Fitting a nanobody to a GntR-type helix-turn-helix domain

The surface this nanobody covers centres on a helix, where exposed leucines and a threonine lie among arginine and glutamine side chains. Neighbouring helices, a short strand and loops form its rim. The target is an HTH gntR-type domain-containing protein from Micromonosporaceae, and the sequence shown may be just one domain of it.

Target sequence: MPIEPHLDRVLRLIRENIAAGTWPPGHKLPTHRQLAEEYGVGMTTIRQAVLLLRTTGELNGHQGVGVFVPDKG

Starting nanobody: QWQLVESGGGLVQAGGSLRLSCTASGFTVSDHPMGWYRQTAGNEREWVAFIFLGGILIYADSVKGRFTISRDNAKNTVYLQMNSLKPEDTAVYYCAAVIYDDDDDDDAGYPYWGQGTPVTVSS

Every structure and binding outcome here is computed, and none has been measured. Numbering runs sequentially along each chain, without an antibody scheme. Each mutation is made in the binder and judged against the working design, the best version so far.

What does D102G do to binding? It leaves predicted binding unchanged. Asp102, in the binder's CDR3 loop, forms a salt bridge with target Arg47, which glycine only grazes. New hydrogen bonds from CDR3 to target Gln63 may offset the loss. The starting sequence remains the working design.

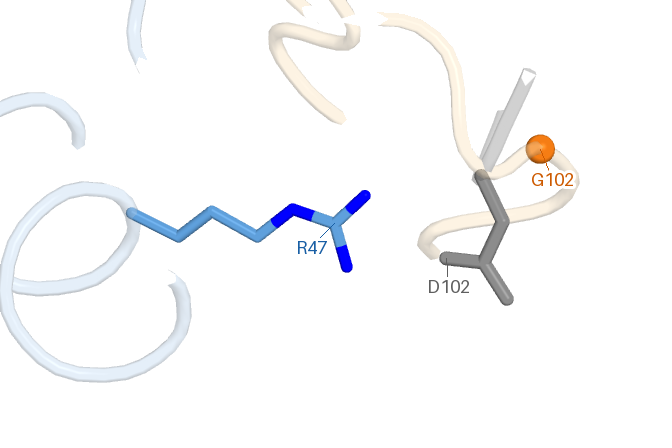
D102G beside target Arg47, with the old side chain in gray, the new residue in orange and the target in blue. The close-ups each come from a single predicted structure, whose polar contacts are dashed; the discussion ignores those that don't recur across predictions.

Is binding preserved, improved or reduced following L53F? Reduced, according to the prediction. Leu53 in CDR2 rests against target Gln48 and hydrogen-bonds to it through the backbone. Phenylalanine keeps these contacts and also reaches target Thr44, so the contacts alone do not explain the decline. Leucine stays.

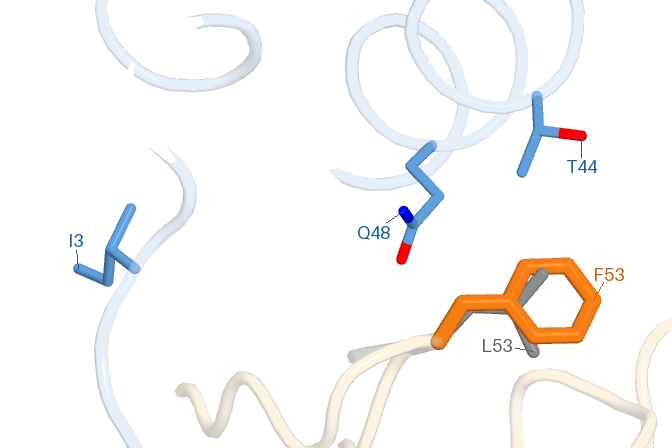
L53F with target Ile3, Thr44 and Gln48.

Does P33G leave the target bound more firmly than the working design does? No, less firmly in the model. Pro33 in CDR1 lies against target Leu51, whereas glycine makes no lasting contact. Removing the ring probably costs both hydrophobic packing and backbone stiffness, and the mutant is set aside.

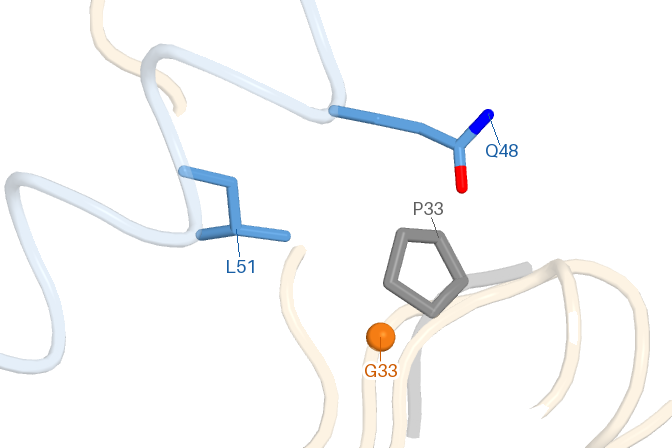
P33G with target Gln48 and Leu51.

Does the G54E mutant bind less or more avidly than the working design? About equally avidly, by prediction. Gly54 in CDR2 has no stable contact with the target, and glutamate merely brushes target Gln48. The added charge seems to find no useful partner, so glycine remains.

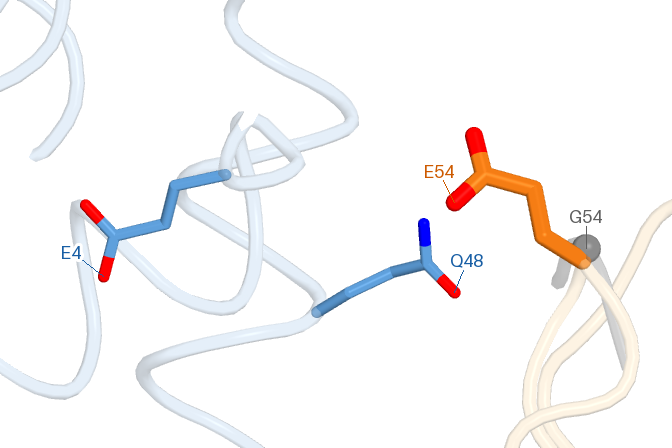
G54E with target Glu4 and Gln48.

If Y100Q were made, would binding suffer? No, it is expected to hold steady. Tyr100 in CDR3 leans on target Arg47 and hydrogen-bonds to its backbone, while glutamine bonds to target Gln48 instead. The new polar contact may roughly repay what is lost. The mutation is not adopted.

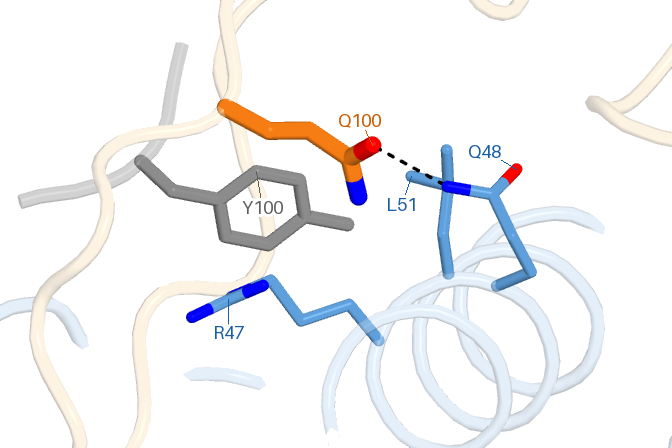
Y100Q with target Arg47, Gln48 and Leu51.

What effect does Y110E have on binding? Computed binding stays about the same. Tyr110 in CDR3 sits against target Gln63, and glutamate does likewise, which suggests that this contact needs no aromatic ring. The working design keeps tyrosine.

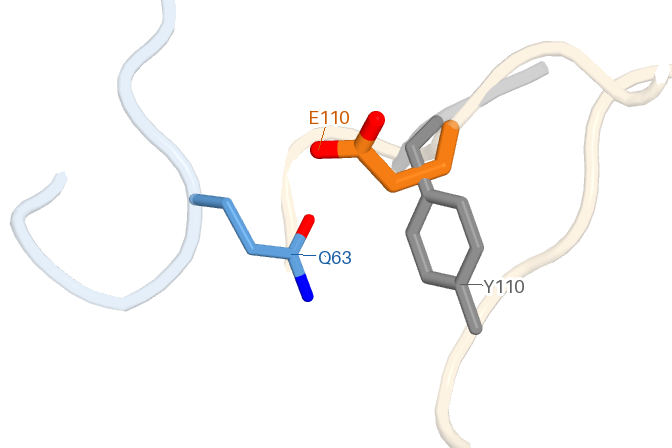
Y110E beside target Gln63.

Does Y110V preserve, improve or reduce binding? It preserves predicted binding. The shorter valine scarcely reaches target Gln63, where the binder's tyrosine rests. Taken with the glutamate mutant, this implies that the side chain at position 110 contributes little. Nothing is carried forward.

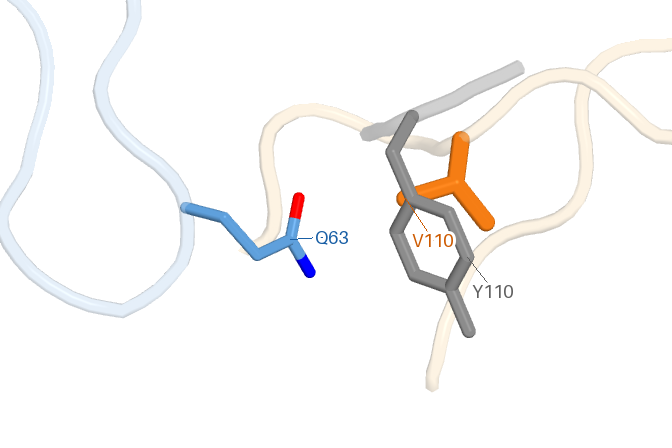
Y110V beside target Gln63.

Is the target held more firmly with F50L? Yes, more firmly in the prediction. Phe50 in CDR2 only skims target Leu51 and Thr55, but leucine settles against that threonine. A smaller, flexible hydrophobic side chain may fit here better than a flat ring. Elsewhere, binder Asp107 gains a hydrogen bond to target Gln63, while binder Trp47 and Tyr110 lose their packing against target Thr56 and Gln63, respectively. F50L joins the working design.

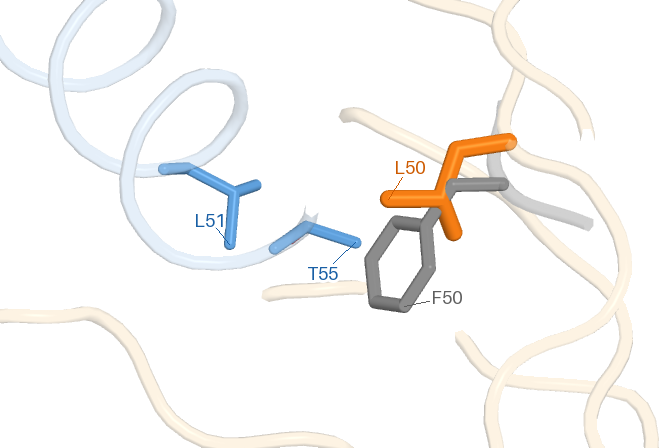
F50L with target Leu51 and Thr55.

Does the L50N mutant bind less or more avidly than this new working design? Less avidly, as modelled. Asparagine is close to leucine in size but polar, and it gives up most of the contact with target Thr55. The binder shifts, and its framework residue Trp47 loses a hydrogen bond to that threonine's backbone. The site appears to need hydrophobic character as well as modest size, so Leu50 stays.

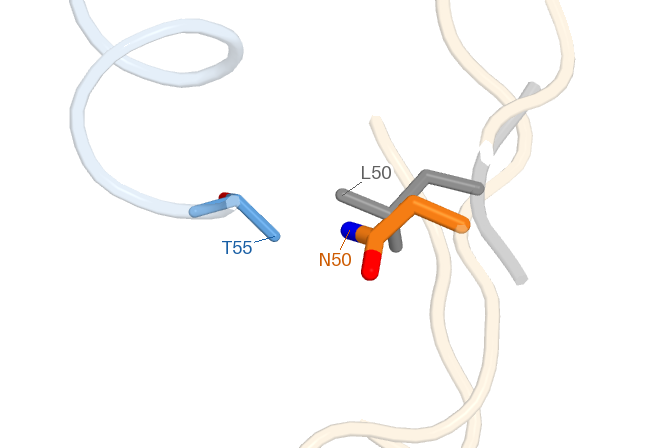
L50N beside target Thr55.

Would binding suffer if F52D were made? Yes, predicted binding would suffer greatly. Phe52 in CDR2 covers target Gln48, Leu51 and Leu52. Aspartate hydrogen-bonds to the glutamine and still touches target Leu52, but lets go of target Leu51. The binder moves, its Leu53 leaves target Gln48, and its Trp47 loses the bond to target Thr55. A charge on this leucine patch is probably costly to bury and a poor substitute for a broad ring. Phe52 is retained.

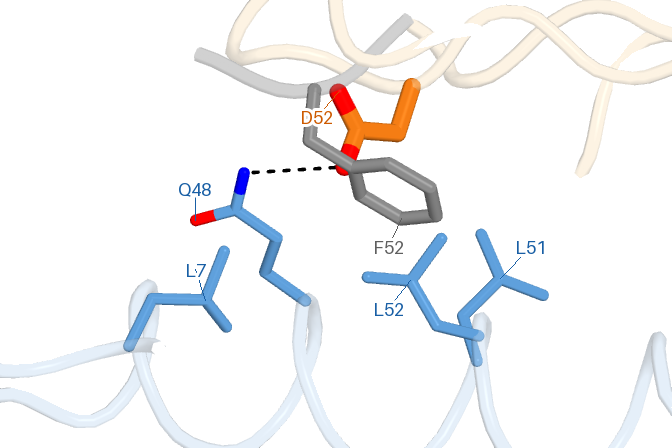
F52D with target Leu7, Gln48, Leu51 and Leu52.

What does D101Q do to binding? It leaves modelled binding essentially unchanged. Asp101 in CDR3 has only a glancing contact with target Arg47, and glutamine has no persistent contact at all. There seems to be little to lose at this side chain, and the working design stands.

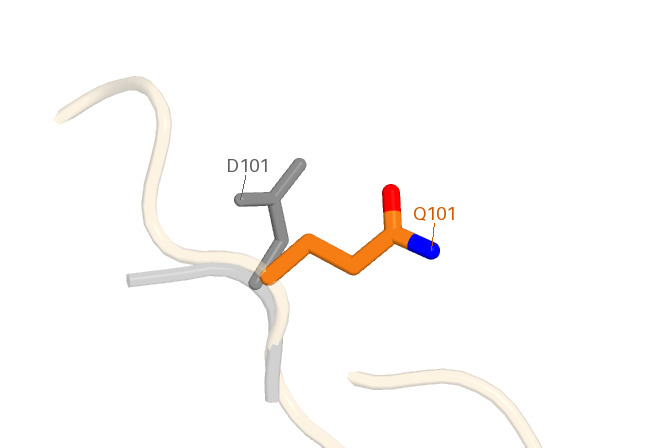
D101Q, with no target residue near enough to be drawn.

Is binding preserved, improved or reduced after D102Q? Preserved, the prediction says. The salt bridge from binder Asp102 to target Arg47 disappears and glutamine finds no steady partner, though binder Asp105 now meets target Met43. As with D102G, the bridge looks dispensable, perhaps because water competes well for exposed charges. Aspartate remains.

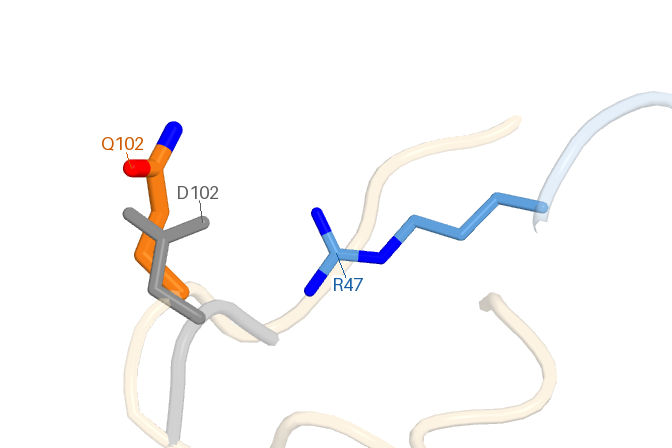
D102Q beside target Arg47.

Does Y100F leave the target bound more firmly? Yes, the computed binding is firmer. Without its hydroxyl, this CDR3 ring loses the hydrogen bond to the backbone of target Arg47, but it still lies on that residue and now also on target Leu51. Since glutamine only matches tyrosine, the gain plausibly comes from extra hydrophobic cover. Other contacts rearrange too: binder Ile56 and Ile58 reach target Asp8 and Thr56, respectively, and binder Asp105 loses its salt bridge to target Arg33. Y100F is carried forward with F50L.

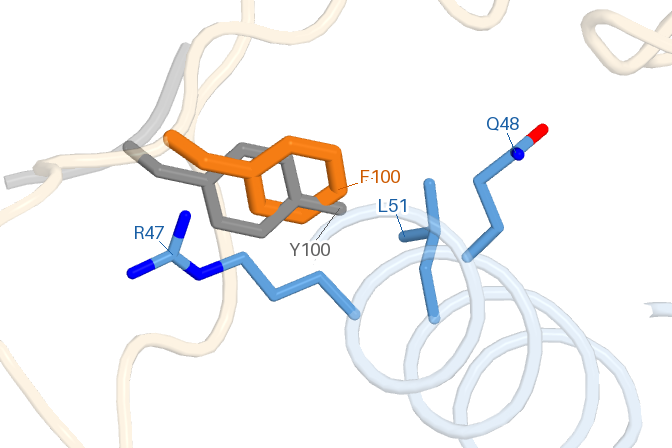
Y100F with target Arg47, Gln48 and Leu51.

Does the L53P mutant bind less or more avidly? Equally avidly, or nearly so, in the model. Proline still rests on target Gln48, but it has no backbone amide hydrogen, and leucine's hydrogen bond to that residue is gone. Binder Trp47 also trades its bond to target Thr55 for packing against target Thr56. Neither bond appears essential here, and leucine stays.

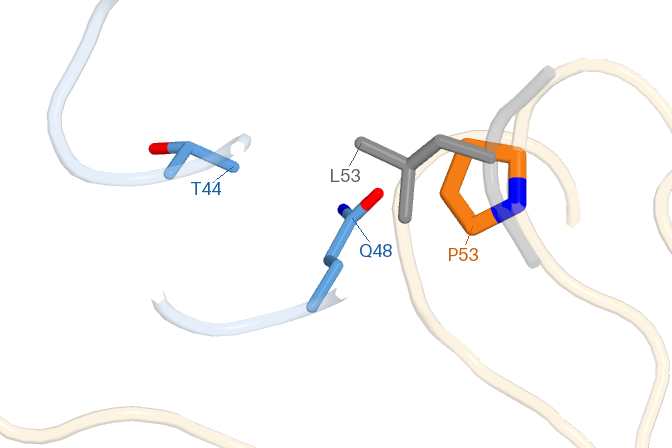
L53P with target Thr44 and Gln48.

If L53Q were made, would binding suffer? No, it is predicted to hold steady. Glutamine keeps leucine's packing and backbone hydrogen bond with target Gln48 and adds contact with target Leu7, while binder Ile56 reaches target Leu11. Touching more of the target need not make a design better, and this mutant is not taken up.

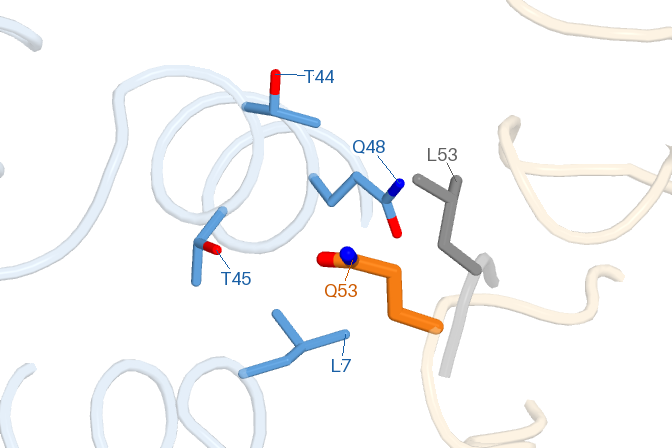
L53Q with target Leu7, Thr44, Thr45 and Gln48.

How does A108L affect binding? It enhances predicted binding. In the working design, Ala108 in CDR3 only brushes target Leu51 and Arg54. Leucine spreads across target Arg54, Gly61, His62 and Gln63, and its backbone hydrogen-bonds to the arginine and the glutamine. It probably fills space between helix and strand, anchoring the loop. Some contacts elsewhere are lost, including that of binder Ile58 with target Thr56, while binder Asp105 regains its salt bridge to target Arg33. A108L enters the working design.

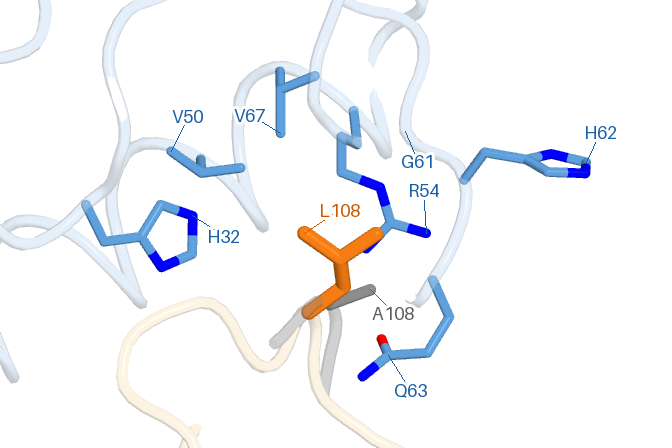
A108L with target His32, Val50, Arg54, Gly61, His62, Gln63 and Val67.

Is binding preserved, improved or reduced following G109S? Preserved, as computed. Gly109 in CDR3 lightly touches target Gln63, and serine just as lightly touches target Leu51 and Arg54. Binder Phe100 gains contact with target Gln48, while binder Asp105 loses contacts with target His32 and Met43. These changes may cancel out, and glycine stays.

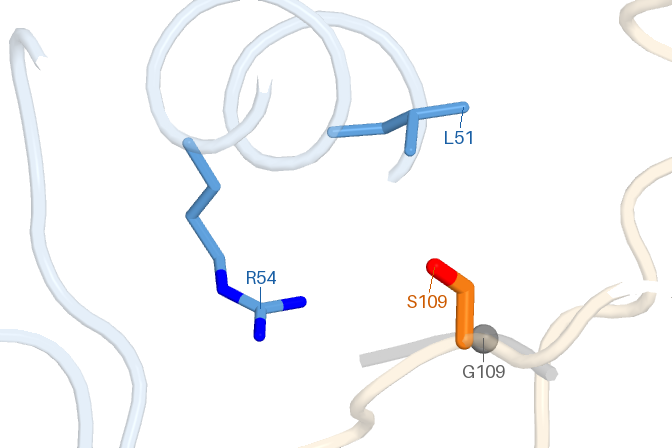
G109S with target Leu51 and Arg54.

The best design overall is F50L+Y100F+A108L. It is predicted to bind far better than the starting nanobody, and its interface is modelled with confidence.

Final sequence: QWQLVESGGGLVQAGGSLRLSCTASGFTVSDHPMGWYRQTAGNEREWVALIFLGGILIYADSVKGRFTISRDNAKNTVYLQMNSLKPEDTAVYYCAAVIFDDDDDDDLGYPYWGQGTPVTVSS

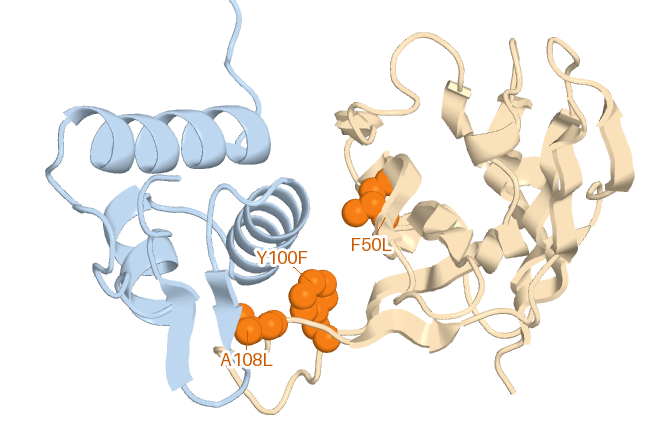
The whole final complex, with the target in pale blue, the binder in pale orange and the side chains of F50L+Y100F+A108L as orange spheres.

The predictions favor a binder that lays well-fitted hydrophobic side chains over target Leu51, Leu52 and Thr55. On the binder, that means a broad ring at Phe52, proline at 33, a medium aliphatic residue at 50, and Phe100 spanning target Arg47 and Leu51. Leucine at binder position 108 extends the packing to target Arg54 and the adjacent strand. Binder Trp47, Ile56, Ile58 and Val98 also line the interface, and its Asp104 to Asp107 meet the polar rim, although no mutant tests these positions.

The predictions are largely indifferent to the replacements tried at binder positions 54, 101, 102, 109 and 110, even when a salt bridge is lost, and they accept leucine, proline or glutamine at 53. They disfavor phenylalanine at 53, glycine at 33, polar asparagine at 50 and, most strongly, a negatively charged aspartate in place of Phe52.